The binder covers a patch of helix, strand and loop on a bacterial Type III restriction endonuclease subunit R, where aromatic and aliphatic side chains lie among charged ones.

The target sequence, which may be one domain of the protein: MEFARFLENCDDVASYAKNYLAVHFKLDYVTSNGDISNYYPGFLVKLSAKRIVIVETKGQEDLDVPLKMERLRQWCEDINRVQADVEYDFVYVDEESFEKYKPASFRQLIDGFREYKEKIYT

The starting design, a 70-residue minibinder: SRRAREQFEALKEIPTDSPQAIAGLAFALLQTPAFQADKETQKELFSYLEEKYKDDEDVQDYVKFLKLDL

Predicted starting complex, target first:
Amino acid sequence: MEFARFLENCDDVASYAKNYLAVHFKLDYVTSNGDISNYYPGFLVKLSAKRIVIVETKGQEDLDVPLKMERLRQWCEDINRVQADVEYDFVYVDEESFEKYKPASFRQLIDGFREYKEKIYT
Amino acid sequence: SRRAREQFEALKEIPTDSPQAIAGLAFALLQTPAFQADKETQKELFSYLEEKYKDDEDVQDYVKFLKLDL
Repeated sequence: MEFARFLENCDDVASYAKNYLAVHFKLDYVTSNGDISNYYPGFLVKLSAKRIVIVETKGQEDLDVPLKMERLRQWCEDINRVQADVEYDFVYVDEESFEKYKPASFRQLIDGFREYKEKIYT
Repeated sequence: SRRAREQFEALKEIPTDSPQAIAGLAFALLQTPAFQADKETQKELFSYLEEKYKDDEDVQDYVKFLKLDL
């Protein structure tokens, strides 16, 4: 995975885990058809002892992406409400924009990729 | 510790219809310094998930995975 190589080269990343291989973190969401399904966010990225960013990467169109990202946004809100020791945030990274933008650090990635940060109503 | 206990009690009060979301919150709590320092509260969290979601195979598999990493 090209994204893992990017993370290895980021000086502002303390560590990371590819979710499926090292951690089986999974979220349920309601599909556009009303069914319950799940997905595994791609990476858990530790920036410091007190800050973790969950990264979802996508290389192709997925009509469920907005639904998945709203569930992840809510999950981050919930965990940050339950405790204050570790701040959780997320970022959605589409491969086309990533290859075009070519961020040089994880900070640049976060600042440049702002999709789905706002709550979705109705 | 008291902090880990408080976080565990707050997790139990999250209103959600998703057992997987609760299991993910538990994963996140296990990463905090307070939980890492409090093995007793860790065991209680695992027991809670095991009992409450005993009929959810995905949650049970996830709890087994988390125990192996600790």

Binder helix 2 rests against target Trp75, Ile79 and Tyr88. Helix 1 reaches target Val82, Gln83 and Asp85, and helix 5 meets target Ala22, Val23, His24 and Lys26. All structures and binding effects here are computed, with none tested by experiment. Each round mutates the template, meaning the best design so far.

Round 1. With arginine in place of Leu25 and isoleucine in place of Ala28, the binder is expected to bind less tightly. Both original helix 2 residues lie against target Trp75 and Ile79, and the variant has no reliable modelled placement. Charge or bulk may be hard to accommodate there, but the two mutations are not separated.

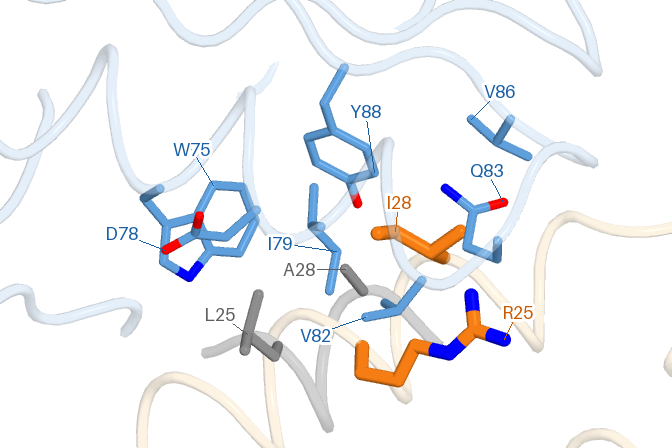
Arginine in place of Leu25 and isoleucine in place of Ala28 (old gray, new orange), near target Trp75, Ile79 and Tyr88 (blue). Only one of the repeated predictions is pictured each time, with dashes for its possible hydrogen bonds; the text follows the consensus of the predictions, so the two can differ.

Round 2. If leucine is put in place of Pro19 and methionine in place of Leu29, binding is predicted to be compromised. In helix 2, Pro19 only grazes target Asp28, while Leu29 sits against target Ile79, Val82 and Gln83. The variant's position is uncertain, so contacts cannot explain the loss.

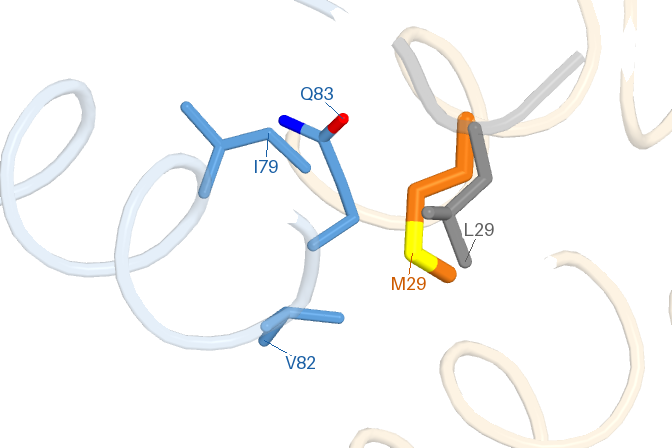
Methionine in place of Leu29, laid onto the template's pose, with target Ile79, Val82 and Gln83.

Round 3. With histidine in place of Leu25, predicted affinity moves sharply upward. Histidine keeps leucine's packing against target Trp75, Asp78 and Ile79 and adds a hydrogen bond to the tryptophan. A compact ring that both packs and bonds seems to suit this partly polar spot. Although binder Asp17 loses its salt bridge to target Arg71, the variant becomes the template.

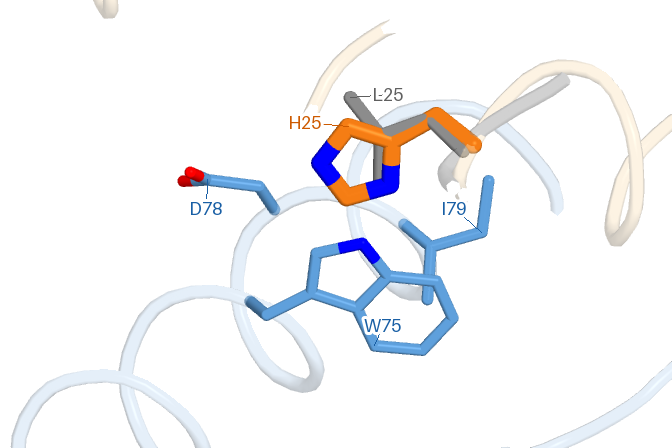
Histidine in place of Leu25, with target Trp75, Asp78 and Ile79.

Round 4. The variant with lysine in place of Pro33, set against the template, is a much weaker predicted binder. Proline, at the start of helix 3, rests on target Asp85. Lysine hardly reaches that residue despite its opposite charge, and binder Gln7 loses its hydrogen bond there. Proline's shape may matter more than an added charge.

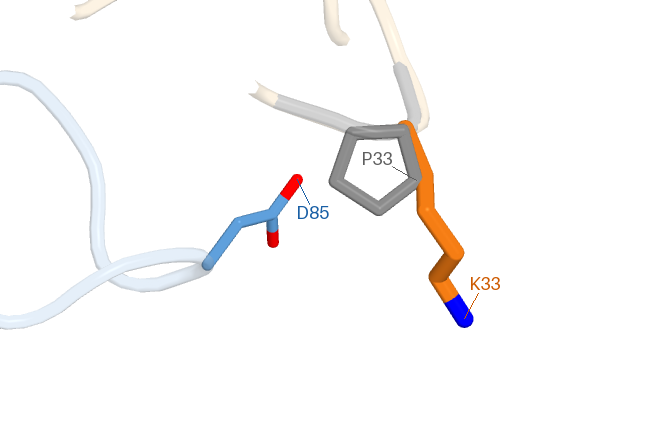
Lysine in place of Pro33, beside target Asp85.

Round 5. Glycine in place of Ala21 with serine in place of His25 yields a binder predicted to grip far less firmly than the template. Ser25 still hydrogen-bonds to target Trp75 but lacks the ring's packing, and Gly21 loses alanine's backbone bond to that tryptophan. The smaller residues may underfill the interface and loosen helix 2.

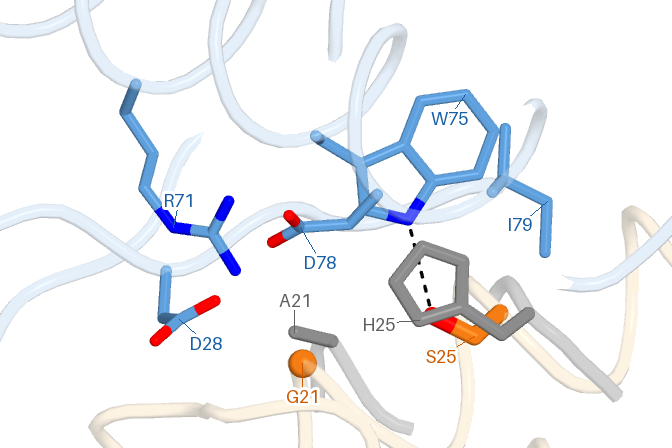
Glycine in place of Ala21 and serine in place of His25, around target Trp75, Asp78 and Ile79.

Round 6. If the binder takes on tyrosine in place of Gln7 and aspartate in place of Thr16, its predicted engagement is greatly enhanced. Tyr7 in helix 1 keeps glutamine's contacts, adding packing on target Asp85 and a hydrogen bond to the backbone of target Ala84. In the following loop, Asp16 forms a salt bridge with target Arg71, which threonine only brushes. Either mutation could drive the gain, and both enter the template.

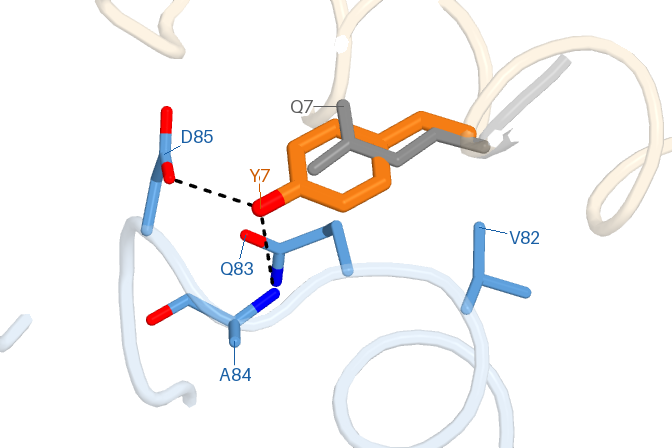
Tyrosine in place of Gln7, with target Gln83, Ala84 and Asp85.

Round 7. With glutamate in place of Tyr7, the binder is expected to bind much less tightly. Contact with target Gln83 survives, but the hydrogen bonds to target Ala84 and Asp85 disappear. The new carboxylate sits close to that aspartate, so repulsion probably adds to the cost.

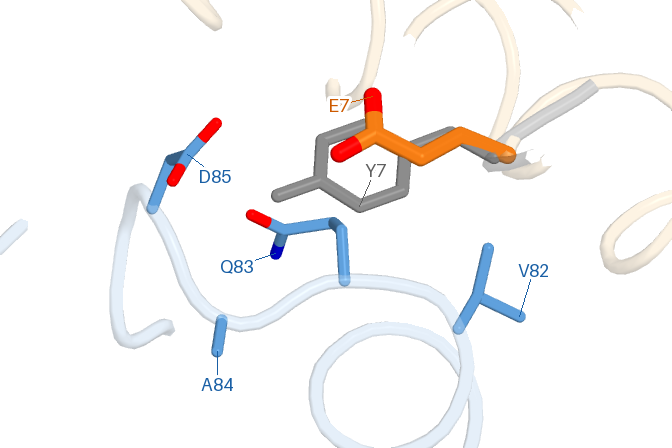
Glutamate in place of Tyr7, with target Gln83, Ala84 and Asp85.

Round 8. If arginine goes in place of Leu29 and phenylalanine in place of Tyr62, binding is predicted to be severely compromised. Leu29 touches target Ile79 and Gln83, and Tyr62 in helix 5 bonds to the backbone of target Val23. No dependable complex emerges, so the cost of burying a charge is only a possible explanation.

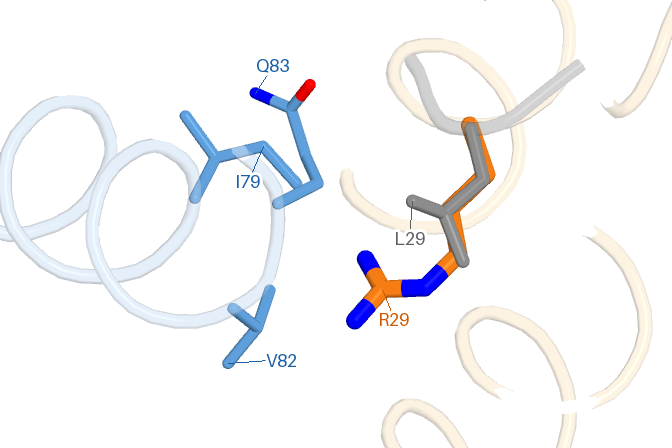
Arginine in place of Leu29, near target Ile79, Val82 and Gln83.

Round 9. With proline in place of Tyr7 and arginine in place of Ala21, predicted affinity hardly moves. Pro7 keeps only the packing on target Gln83. Arg21 gives up the backbone bond to target Trp75 and leans on target Arg71, to which binder Ser18 gains a hydrogen bond. These new contacts may offset the loss of tyrosine. The template stays unchanged.

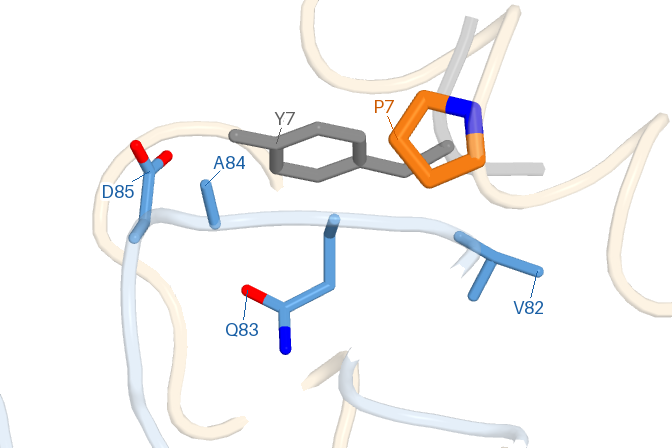
Proline in place of Tyr7, with target Gln83, Ala84 and Asp85.

Round 10. The variant with asparagine in place of Arg3 and methionine in place of Phe27 is modelled as a much weaker binder than the template. Short, neutral Asn3 loses the helix 1 salt bridge to target Asp85. In helix 2, Met27 still meets target Val23 and also reaches target Phe25. The missing charge pair is a plausible cause, though losing the aromatic ring may contribute.

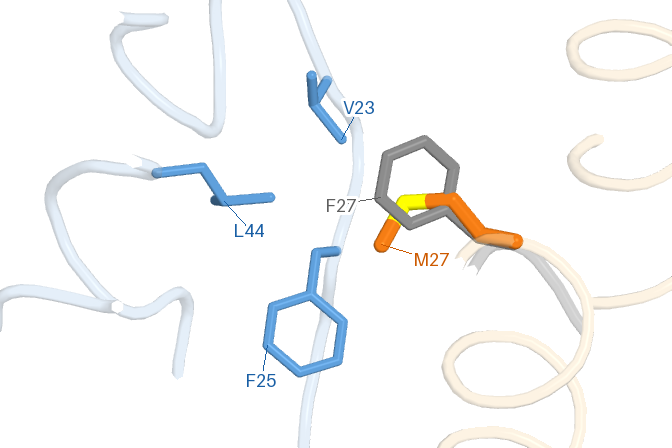
Methionine in place of Phe27, with target Val23, Phe25 and Leu44.

Round 11. Aspartate in place of Ala10 with alanine in place of Gln20 yields a binder expected to grip far less firmly. Binder position 10 still touches target Val82, and position 20 still touches target Lys26, so the contacts leave the drop unexplained. Pressing a carboxylate against nonpolar valine may be costly.

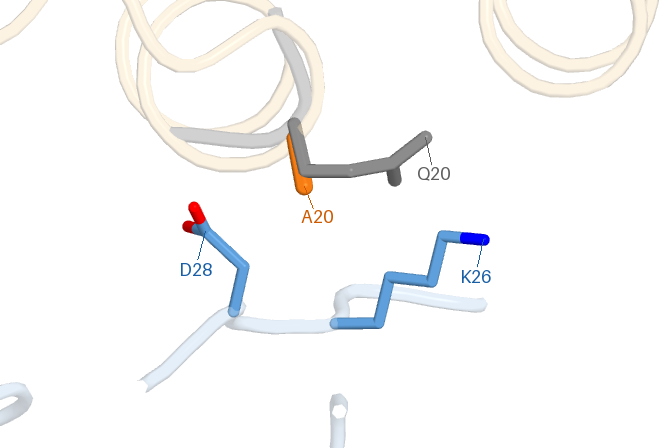
Alanine in place of Gln20, with target Lys26 and Asp28.

Round 12. If the binder takes on histidine in place of Tyr7 and valine in place of Ile14, its predicted engagement is badly impaired. His7 keeps the hydrogen bond to target Asp85 but not the one to target Ala84. In the loop, Val14 retains target Asp78 and loses target Val82. Both side chains are shorter, which may leave this edge less well covered.

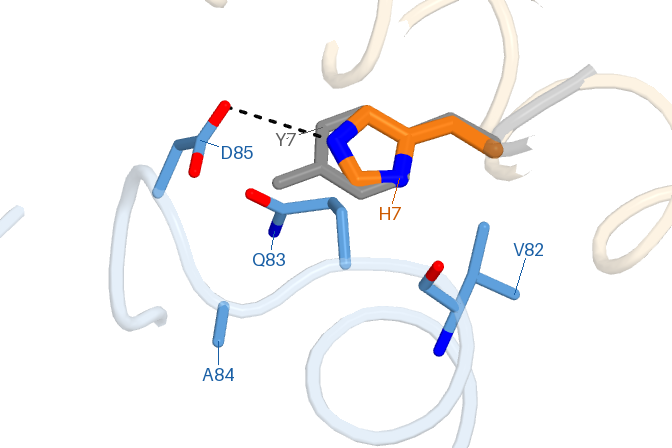
Histidine in place of Tyr7, with target Val82 through Asp85.

Round 13. With asparagine in place of Gln20 and phenylalanine in place of Tyr62, the binder is expected to bind more tightly. Asn20 stays against target Lys26 and adds packing and a hydrogen bond to target Asp28. Phe62 gives up the bond to the backbone of target Val23 but lies across target Val23, His24 and Phe25. The shorter amide, the less polar ring or both may fit better, and the pair joins the template.

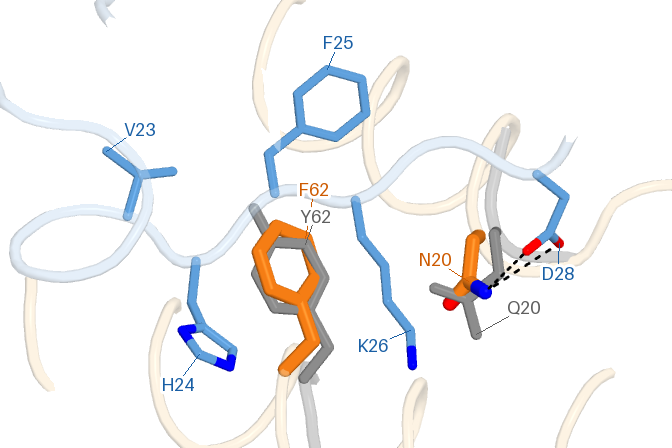
Asparagine in place of Gln20 and phenylalanine in place of Tyr62, with target Val23 through Lys26 and Asp28.

Round 14. If tyrosine is put in place of Phe27, binding is predicted to suffer. Both rings contact target Val23 and Leu44, so no lost contact accounts for it. The added hydroxyl may shed water without finding a partner among these hydrocarbon side chains.

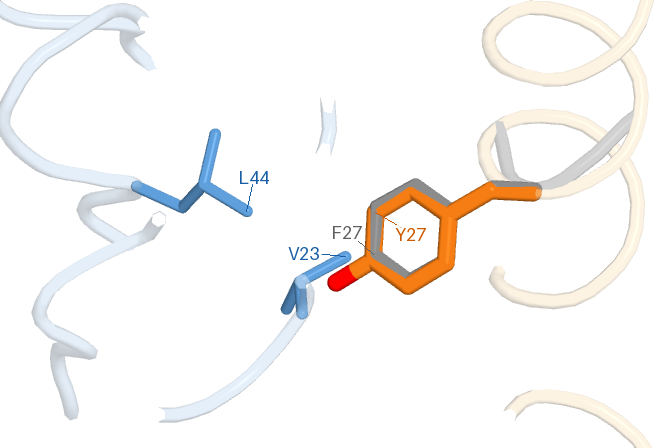
Tyrosine in place of Phe27, with target Val23 and Leu44.

Round 15. With arginine in place of Ala21 and phenylalanine in place of Gly24, computed affinity moves steeply downward. Arg21 trades the backbone bond to target Trp75 for contacts with target Asp28, including a salt bridge. Phe24 packs against target Phe25 and Lys26, whereas glycine makes little contact. However, binder Asp16 loses target Arg71, and binder Ser18 loses its hydrogen bond to target Asp28. The extra bulk on helix 2 may shift the binder at the loop's expense.

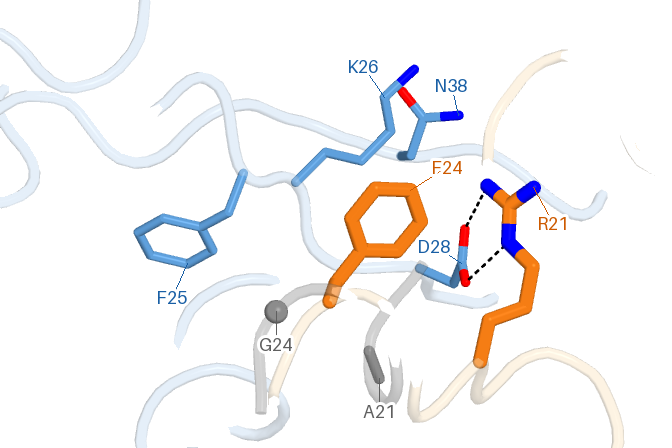
Arginine in place of Ala21 and phenylalanine in place of Gly24, with the old binder laid onto the new pose near target Phe25, Lys26 and Asp28.

Round 16. The variant with asparagine in place of Asp16 and histidine in place of Asn20 is a far weaker predicted binder than the template. Asn16 escapes the like charge of target Asp78 but forfeits the salt bridge to target Arg71. His20 keeps its packing without the hydrogen bond to target Asp28. Both lost polar links may contribute.

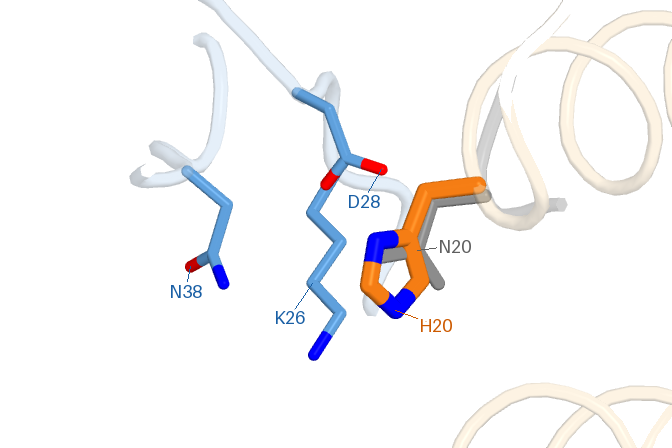
Histidine in place of Asn20, with target Lys26, Asp28 and Asn38.

Round 17. Phenylalanine in place of Tyr7 with lysine in place of Glu13 yields a binder predicted to grip less firmly. Phe7 lies against target Val82, Gln83 and Asp85 but makes none of tyrosine's hydrogen bonds. Binder position 13 has no lasting target contact either way, which suggests the hydroxyl matters, although the charge reversal cannot be excluded.

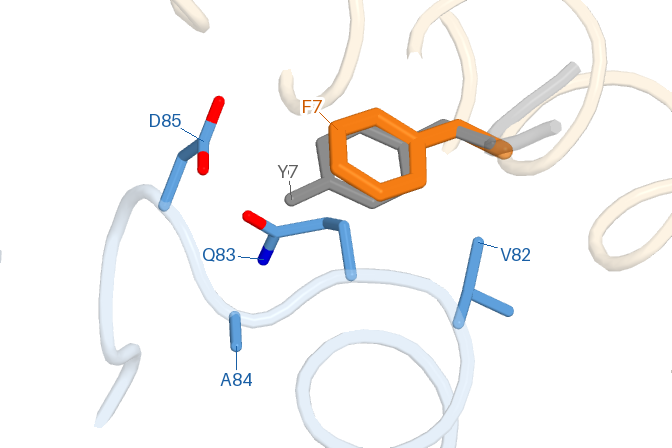
Phenylalanine in place of Tyr7, with target Val82 through Asp85.

Round 18. If the binder takes on asparagine in place of Asp16 and glutamate in place of Ser18, its engagement is expected to be impaired. The salt bridge to target Arg71 passes from binder position 16 to Glu18. That glutamate also brings a negative charge beside target Asp28, where serine offers a hydrogen bond, probably making this a poor exchange.

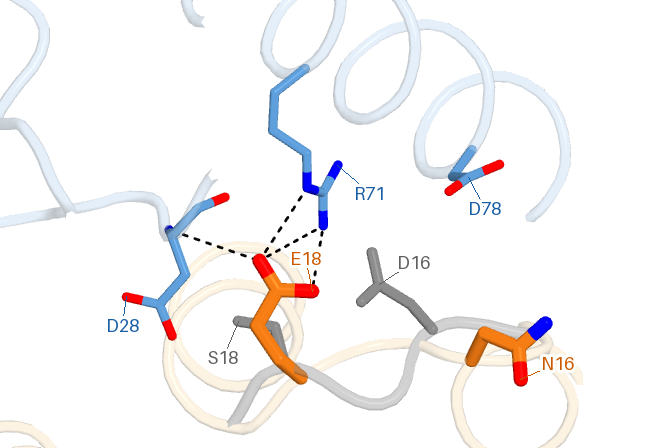
Asparagine in place of Asp16 and glutamate in place of Ser18, with target Asp28, Arg71 and Asp78.

Round 19. With phenylalanine in place of Leu29 and tyrosine in place of Phe62, the binder is expected to bind much less tightly. Tyr62 keeps the same packing partners, and Phe29 adds target Val82 to leucine's. Yet binder Ala10 loses that valine, and binder Tyr7 loses its bond to target Ala84. The larger residue at position 29 may crowd its neighbours, though its effect is not isolated.

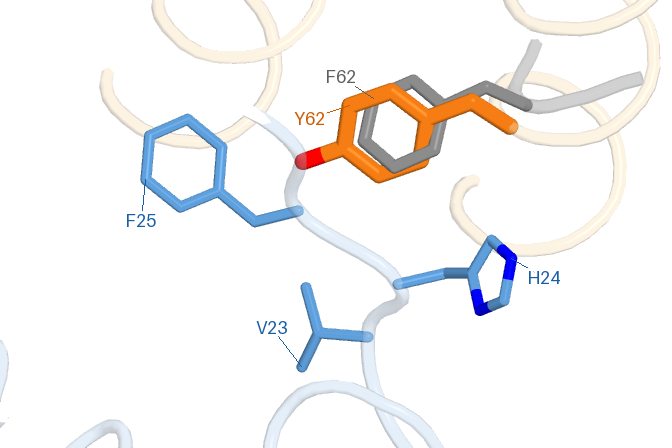
Tyrosine in place of Phe62, with target Val23, His24 and Phe25.

The best design overall is the template from round 13, carrying Tyr7, Asp16, Asn20, His25 and Phe62. It is predicted to bind far better than the start, and its interface is modelled with confidence.

Its sequence: SRRAREYFEALKEIPDDSPNAIAGHAFALLQTPAFQADKETQKELFSYLEEKYKDDEDVQDFVKFLKLDL

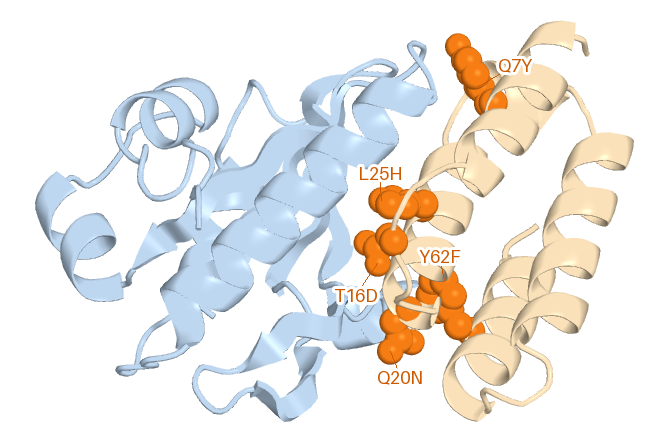
The final complex, with the target pale blue, the binder pale orange and the side chains that differ from the start as orange spheres.

The predictions favor a binder whose helix 2 fits closely over target Trp75 and Ile79, with histidine at position 25 to both pack and hydrogen-bond, the only gain traced to a single mutation. They also favor phenylalanine over tyrosine at binder position 27, against target Val23 and Leu44. Paired mutations give less direct support for keeping binder Gly24 and Ala28 small, Leu29 aliphatic and Phe62 nonpolar.

Around this core, the predictions favor matched polar contacts: an acid at binder position 16 for target Arg71, and neutral hydrogen-bonding Ser18 and Asn20 for target Asp28. Target Asp85 is well served by binder Arg3, Pro33 and Tyr7, although one double mutant does about as well without the tyrosine. They disfavor acids facing target Asp28 or Asp85, as well as designs with arginine at binder position 25 or 29, and added bulk that wins new contacts while displacing existing ones.